# Editing a minibinder against a YlbF family regulator

The starting design is a 93-residue minibinder that lays one helix and the edge of its sheet against the helices of a YlbF family regulator from the Terrabacteria group.

Target: MNNKEKLLTDIKNDESVKRCHELERMIDENKEIKSLLNKKKHISKEMVAARHIGLTNTYNDYKRQYDEIDKEIAKYPFVNEYLELLDYLYNDLEIMTDYITSKINKELEN

Starting binder: SLVTEKEVTHPALGDKILVLTLEVDEDDGTITRTYTGKLVDKNGNVLLAAEVVIETDEDGTIIDVEAEIRDLSVNWSIVDAFTDLAIDFIKNS

In silico complex, binder last:
Amino acid sequence: MNNKEKLLTDIKNDESVKRCHELERMIDENKEIKSLLNKKKHISKEMVAARHIGLTNTYNDYKRQYDEIDKEIAKYPFVNEYLELLDYLYNDLEIMTDYITSKINKELEN
Amino acid sequence: SLVTEKEVTHPALGDKILVLTLEVDEDDGTITRTYTGKLVDKNGNVLLAAEVVIETDEDGTIIDVEAEIRDLSVNWSIVDAFTDLAIDFIKNS
Repeated sequence: MNNKEKLLTDIKNDESVKRCHELERMIDENKEIKSLLNKKKHISKEMVAARHIGLTNTYNDYKRQYDEIDKEIAKYPFVNEYLELLDYLYNDLEIMTDYITSKINKELEN
Repeated sequence: SLVTEKEVTHPALGDKILVLTLEVDEDDGTITRTYTGKLVDKNGNVLLAAEVVIETDEDGTIIDVEAEIRDLSVNWSIVDAFTDLAIDFIKNS
């Protein structure tokens, strides 16, 4: 990634972090949304576990529940905006983490 | 474990403080060095918090290098500065 791309990414990320903080405040004030997000998190963990050990019927049941929760979350468009921003920011953090790892590995090789 | 603070100067960021904690663990011929680091400005603000884990054999041959940024303060200029300073510290320790 060149310096221009890094600068543009830094500007976008600063705006995205500010928006995430706004959205977090809105979510924290709504018990229904917090409950939906907690249920989605729990079901996601159960789906991963079921897939790992090959429990197809259990996985399909959890997938159905996951999809129903997403329908409820869709009633609050700002929640999906928050989740998309988090996903974007975590992907950028992963790229930065990979950069640190690769550069240290290369420098210690020499 | 070792804890160190070092005043550092980066060409792009100026004078900063690198705070590093080094923990060393050995298990079955593998040496794991865990560097937990913060880059701090002179007002005490944390600009970056990160962890670097380096695994070697007993001869010092690198098996793996892993890094993790612990904070959503996502800034490439700070990441670049931290990486340069961390490399200098690791090579000199």

Binder strand residues V65, A67 and I69 follow the target's largely hydrophobic stretch from L93 to N105. The binder helix runs alongside, from W76, nestled among target M1, K6, T9, D10, I95, M96 and Y99, to K91, which pairs with target E107. All structures and outcomes here are predicted rather than measured.

Each mutant edits the parent sequence, meaning the best binder so far.

## 1. E68->Y/W76->F

Binder E68 only grazes target T97, while W76 fills its niche and makes a backbone hydrogen bond to target D10. The mutant underperforms in silico and cannot be placed reliably. The smaller phenylalanine may fill that niche poorly, though the strand edit could contribute.

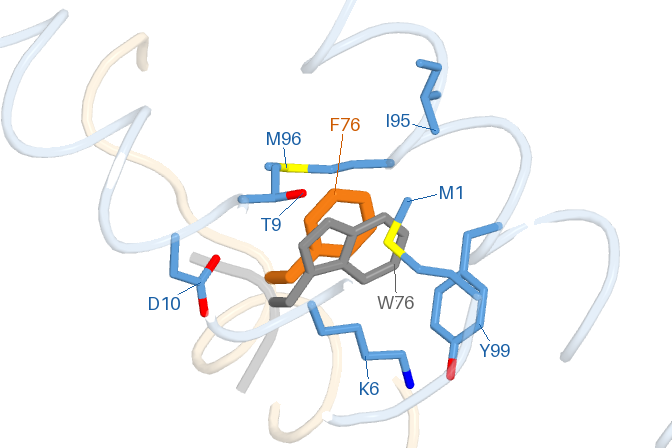
W76->F near target K6, D10, M96 and Y99, with the old side chain gray, the new one orange and target residues blue. Each close-up shows one of several predicted models, with close polar atoms joined by dashes; the text goes by what most predictions agree on, which may be fewer bonds.

## 2. N75->P/W76->L

Binder loop residue N75 rests against target D10, just before W76 and its niche. This pair comes out far behind in the prediction, with no dependable pose. Leucine lacks tryptophan's broad ring, and proline may distort the entry into the helix.

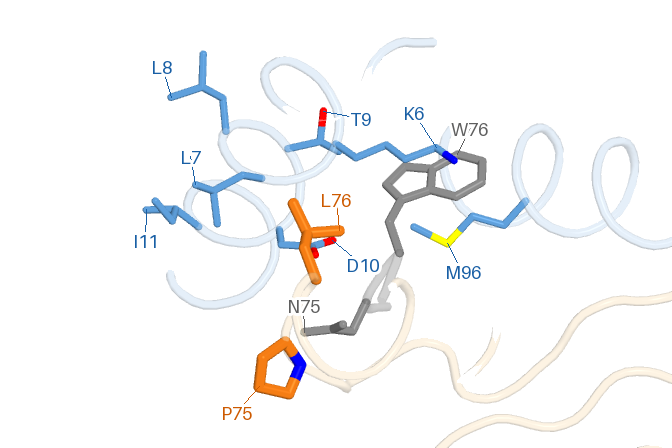
W76->L/N75->P laid onto the earlier pose, near target K6, D10 and M96.

## 3. L72->R/N75->P/V79->I

Binder L72 contacts target Y90, N75 meets target D10, and helix residue V79 sits against target M96, Y99 and I100. The result is far inferior by the score, and its placement is uncertain. Charge at a hydrophobic contact, a stiffened loop and crowding are all plausible causes.

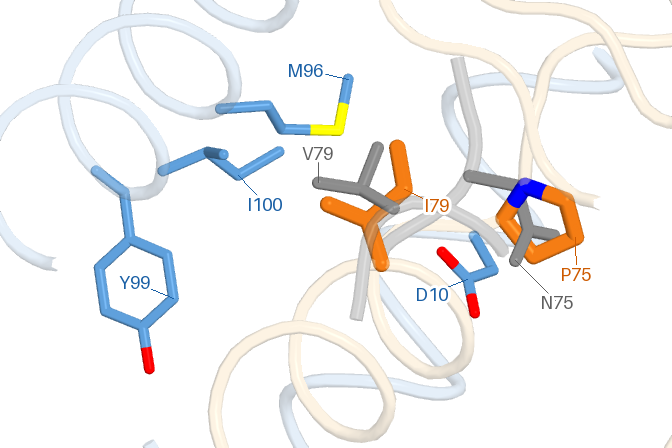
V79->I/N75->P with target D10, M96, Y99 and I100.

## 4. V53->T/D80->L

Binder strand residue V53 has no lasting target contact. Helix residue D80 forms a salt bridge with target K6 and a hydrogen bond to target Y99. The mutant outperforms the parent sequence in silico, and both edits carry forward.

L80 lies against the same residues, although the binder's V79 contact with target Y99 and its D84 salt bridge to target K103 disappear. Leucine may suit the lysine's hydrocarbon stem and the tyrosine ring, but its effect is not isolated.

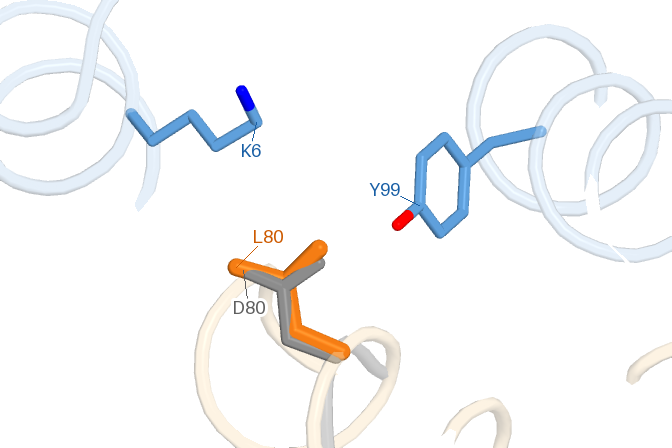
D80->L beside target K6 and Y99.

## 5. I54->L/A67->M

In the binder sheet, I54 skims target I104 and L108, while A67 contacts target I100 and makes a backbone hydrogen bond to target T101. The mutant falls far behind in the prediction. No convincing complex emerges, perhaps because methionine needs more room than this close approach allows.

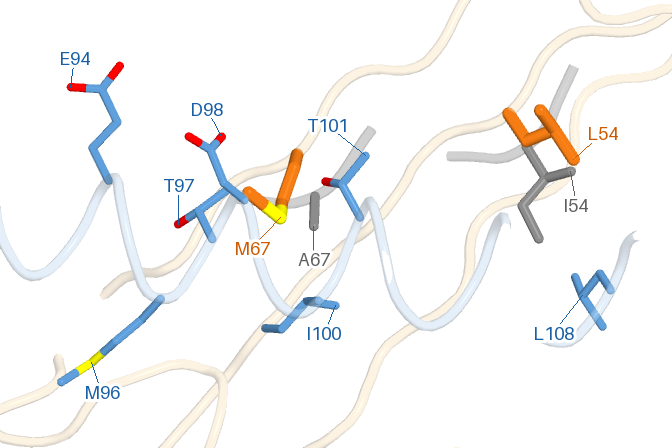
A67->M/I54->L laid onto the earlier pose, near target T97, I100, T101 and L108.

## 6. S1->P/Y35->H

Neither the binder's terminal S1 nor its strand residue Y35 steadily touches the target. The pair underperforms badly in silico and yields no trustworthy pose. Contacts do not explain this, though an effect on the binder's fold is possible.

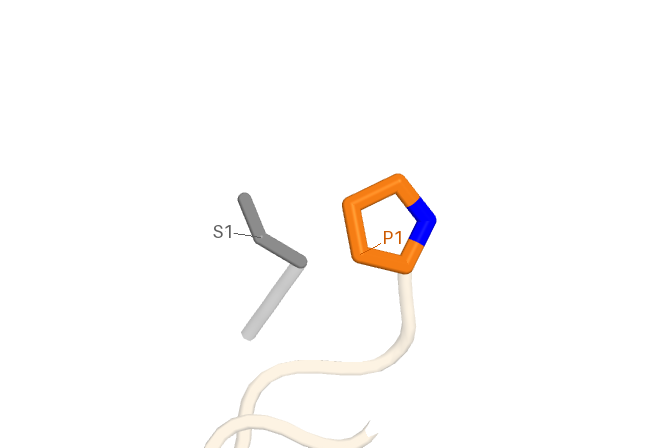
S1->P laid onto the earlier pose, with no target residue close enough to draw.

## 7. S1->P/K16->R/R70->Y

Binder S1, K16 and R70 all lie in loops without persistent target contacts. This mutant is superior by the score and becomes the parent sequence. The new residues make no steady contacts either, leaving the gain unexplained. P1 is evidently tolerable here, which casts suspicion on Y35->H in mutant 6.

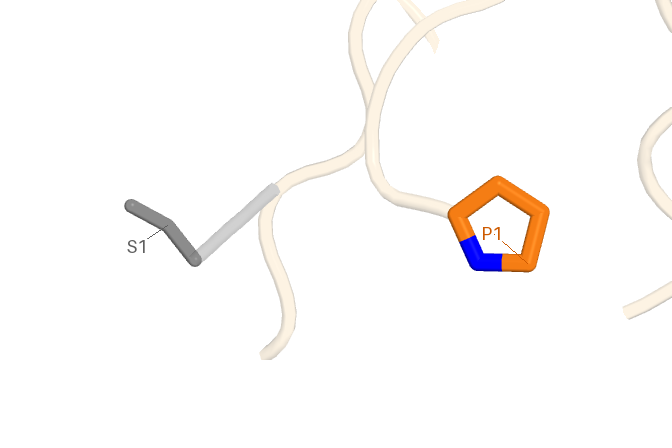
S1->P with the old binder laid onto the new pose and no target residue near enough to draw.

## 8. D57->S/E68->D/S77->N

In the binder sheet, D57 has no stable target partner and E68 brushes target T97. Helix residue S77 makes a backbone hydrogen bond to target D10. The prediction puts this mutant far behind. The strand contacts are unchanged, but N77 only grazes D10. Losing that bond may hurt, as might poorer strand formation by D68.

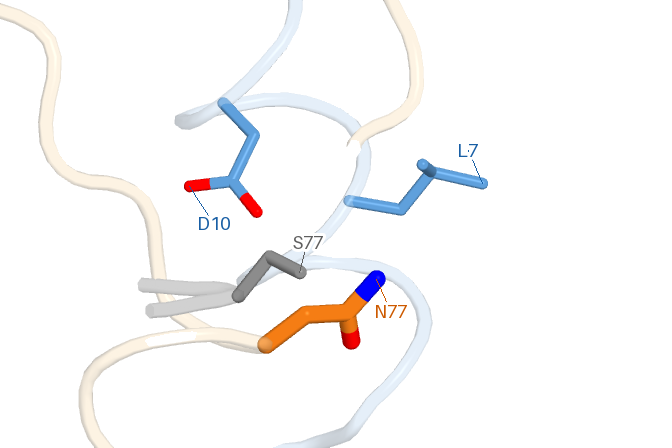
S77->N beside target L7 and D10.

## 9. A12->S/N75->L

Binder loop residues A12 and N75 contact target D14 (faintly) and D10, respectively. By the score, the mutant is far inferior, and it has no reliable docking position. Asparagine's compact polar side chain may suit the turn into the helix better than leucine does.

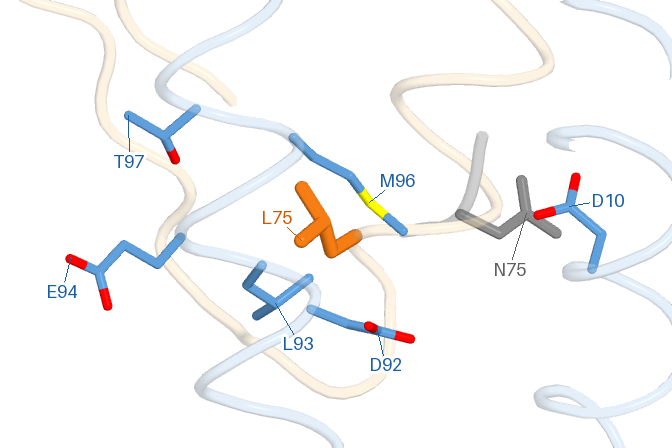
N75->L laid onto the earlier pose, near target D10, L93 and M96.

## 10. I62->E/A86->F

Binder strand residue I62 leans on target L108, and helix residue A86 just reaches target I104. The mutant comes out ahead in the prediction, so both edits are kept.

F86 now rests against I104, while E62 has no steady contact. Binder I63 takes over at L108 and binder L48 meets target I100, as binder V52 and I69 ease away from I104 and I100, respectively. The ring plausibly fills space that alanine leaves empty, though either edit could drive the repacking.

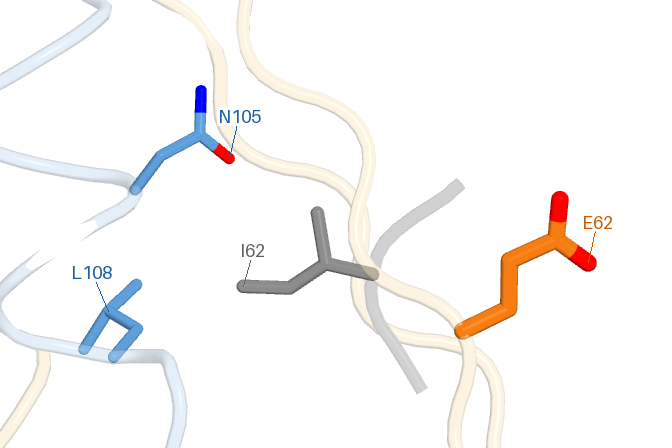
I62->E near target N105 and L108.

## 11. L48->K/I69->L

On the binder sheet, L48 covers target I100, and I69 covers target L93 and M96. The mutant heavily underperforms in silico, without a credible pose. Lysine probably sits poorly on this nonpolar patch, and leucine's different branching may add to the problem.

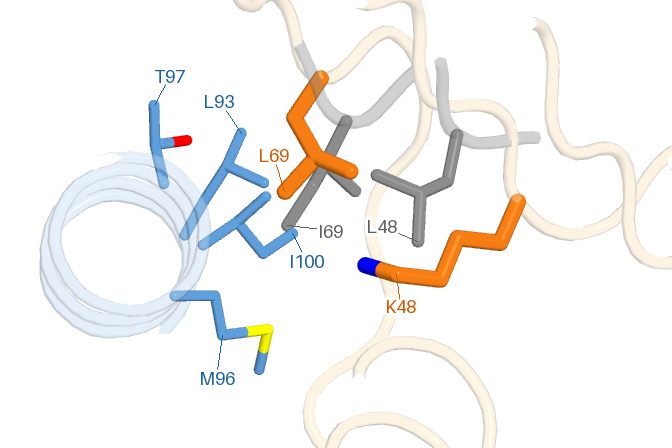
I69->L/L48->K with target L93, M96, T97 and I100.

## 12. A67->K/N75->Q

Binder A67 sits against target I100, and N75 against target D10. The pair proves far inferior by the score. Q75 keeps its partner, but K67 meets target T97 instead and the pose shifts. Binder V65, I69 and L72 lose target N105, M96 and Y90, respectively, suggesting that the long lysine displaces the strand.

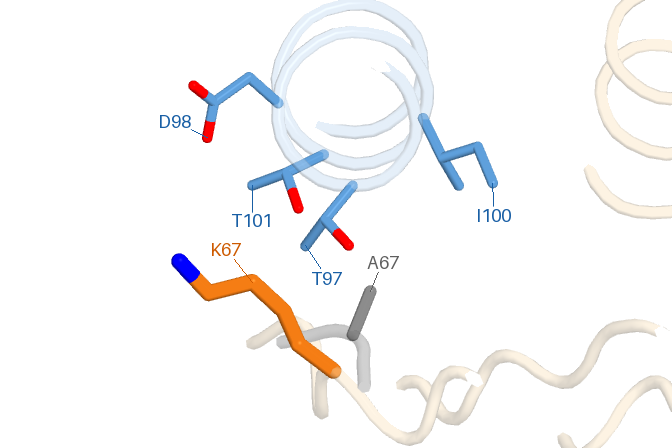
A67->K among target T97, D98, I100 and T101.

## 13. S77->N/I90->F

On the binder helix, S77 has its backbone bond to target D10, and I90 touches target L108. The mutant comes out about level in the prediction, so the parent sequence stays.

N77 keeps the bond and adds target L7, and F90 retains L108. Lost packing of binder I63 with L108 and binder K91 with target E107 may offset any gain. Asparagine at 77 thus need not cause the drop seen in mutant 8.

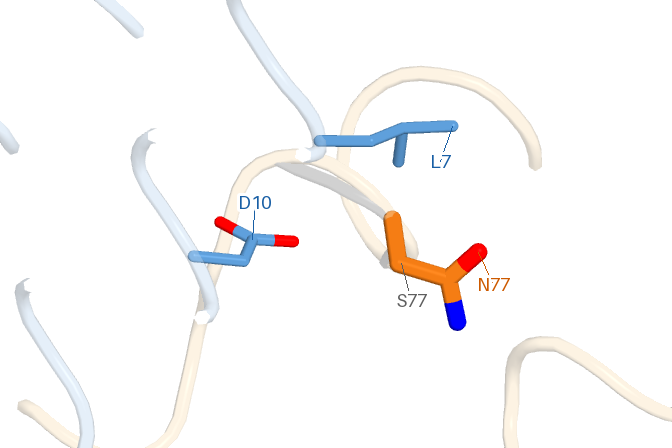
S77->N with target L7 and D10.

## 14. V52->Y/I63->V/K91->R

Binder strand residue V52 lightly touches target I104 and L108, I63 contacts L108, and K91 forms a salt bridge with target E107. In silico it is roughly a tie, and the edits are not kept.

Y52 engages both hydrophobic residues and hydrogen-bonds to target N110, which V63 now contacts too. R91 keeps the salt bridge and bonds to E107's backbone, while binder V65 loses target N105. New contacts at the target's tip apparently bring little net benefit.

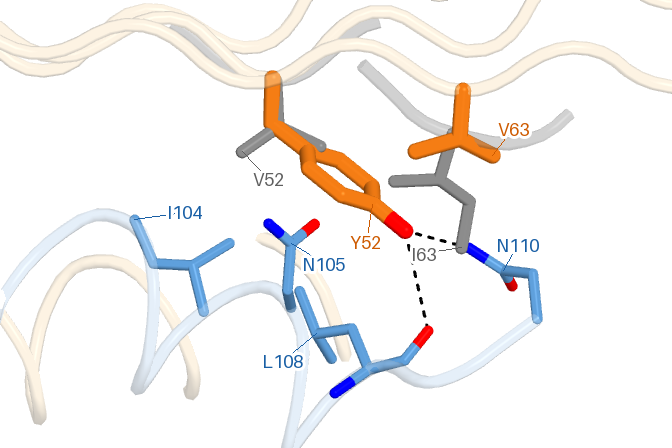
V52->Y/I63->V near target I104, N105, L108 and N110.

## 15. L48->V/A67->W

Binder L48 and A67 both touch target I100. This mutant lands far behind in the prediction. W67 still reaches I100, but V48 does not. Binder V52 gains target I104, while binder V65, I69 and L72 lose target N105, M96 and L93. Bulk at 67 again seems to pry the strand away.

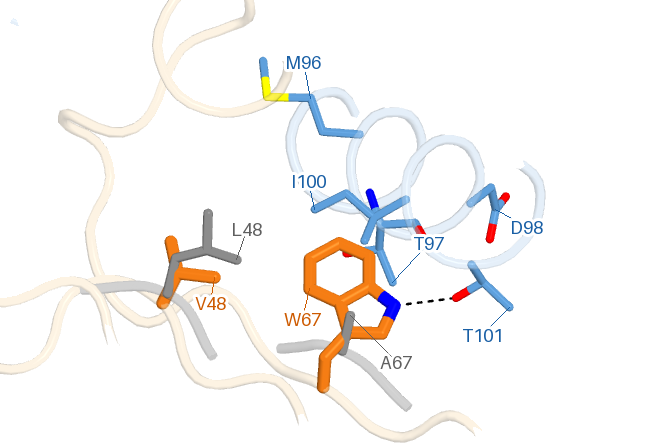
A67->W/L48->V near target M96, T97, I100 and T101.

## 16. V65->A/F82->D

Binder V65 spans target T101, I104 and N105, and helix residue F82 skims target I100. The mutant is markedly inferior by the score, with no settled pose. Alanine likely leaves a gap, while aspartate brings charge near a hydrophobic surface and may destabilize the binder itself.

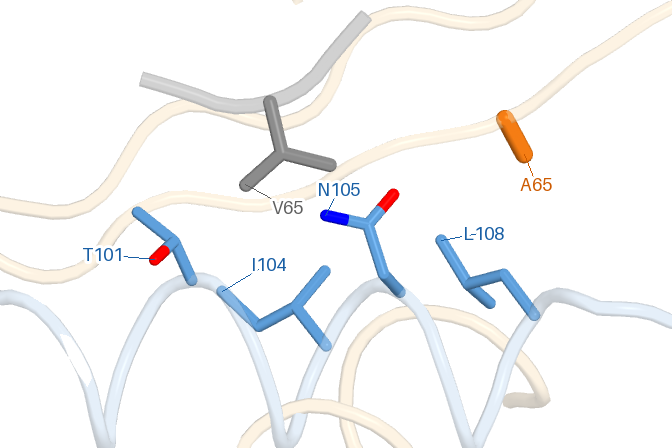
V65->A laid onto the earlier pose, near target T101, I104, N105 and L108.

## 17. L48->R/A67->L

In the parent sequence, L48 and A67 share target I100. The mutant underperforms by a wide margin in silico. R48 merely brushes target L93, and L67 contacts target T97 and I100. Binder V65, I69 and L72 lose the same contacts as in mutant 15, which again suggests crowding at 67.

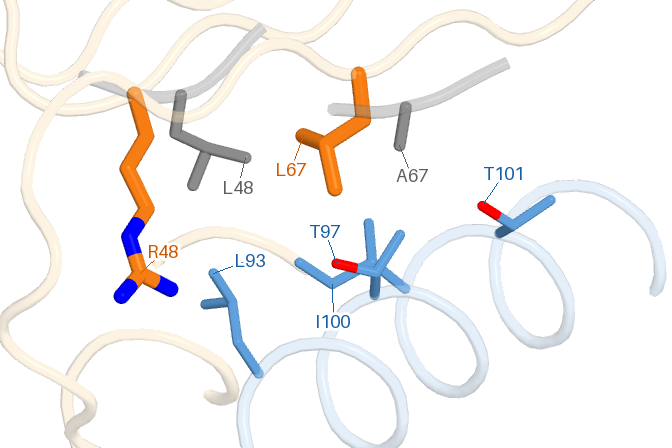
A67->L/L48->R with target L93, T97, I100 and T101.

## 18. A50->L/T83->I

Binder strand residue A50 scarcely reaches target I100, while helix residue T83 meets target Y99 and K103. The prediction leaves this pair far behind. Both new side chains press on I100, I83 gives up K103, and binder V79 loses Y99, a contact the parent sequence has regained. The space around I100 may be overfilled.

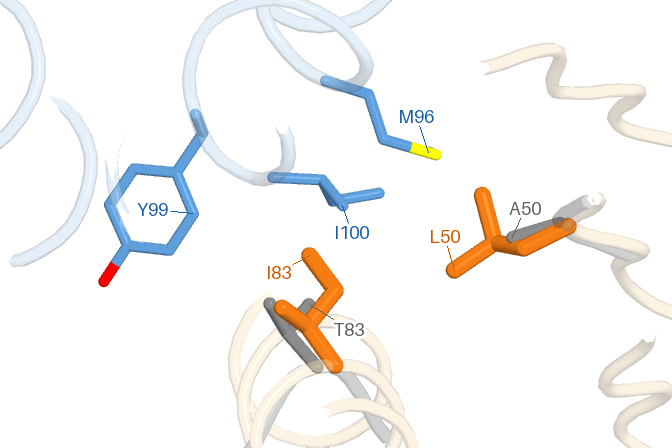
T83->I/A50->L near target M96, Y99 and I100, with the old binder laid onto the new pose.

## 19. E66->D/N75->R

Binder strand residue E66 grazes target T101, and N75 adjoins target D10. The mutant is inferior by the score. D66 still grazes T101. R75 keeps D10, bonds to the backbone of target N13 and forms a salt bridge with target D14, while binder L80 loses a contact with target N3. These added polar contacts may not repay a poorer loop fit or a weaker strand.

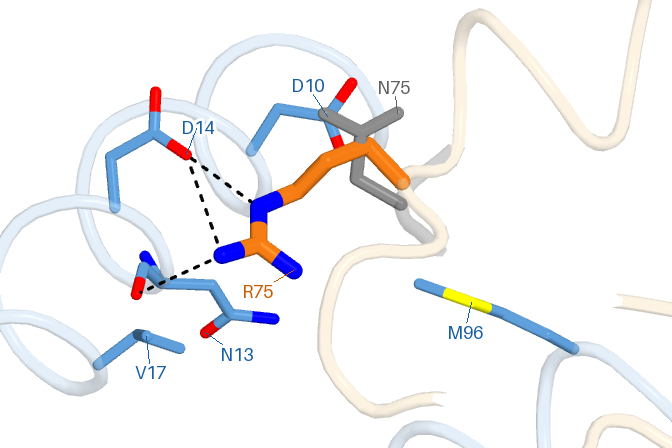
N75->R near target D10, N13 and D14.

## The best design and what the target wants

Mutant 10 is the best overall, far ahead of the start in the prediction and with a confidently modelled interface. It carries S1->P/K16->R/V53->T/I62->E/R70->Y/D80->L/A86->F.

Final binder: PLVTEKEVTHPALGDRILVLTLEVDEDDGTITRTYTGKLVDKNGNVLLAAEVTIETDEDGTEIDVEAEIYDLSVNWSIVLAFTDLFIDFIKNS

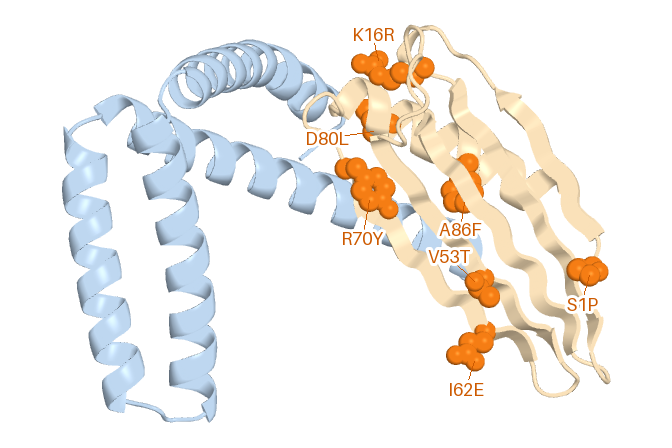
The final complex, with the target pale blue, the binder pale orange and side chains that differ from the start as orange spheres.

The predictions favor a closely fitted hydrophobic surface over target L93, M96, Y99, I100, I104 and L108. On the binder's sheet and adjoining loop, that means aliphatic L48, I63, V65, I69 and L72 around a small A67. On its helix, it means a broad aromatic at W76, nonpolar V79, L80, F86, I87 and I90, and a modest T83. Polar residues suit the ends, with binder N75 and the backbone bond from 77 at target D10, and lysine or arginine at 91 facing target E107.

The predictions disfavor enlarging binder A67, replacing N75 or W76, and adding charge or more bulk around target I100. Because every mutant combines edits, these preferences are inferences, strongest where different substitutions at one position point the same way.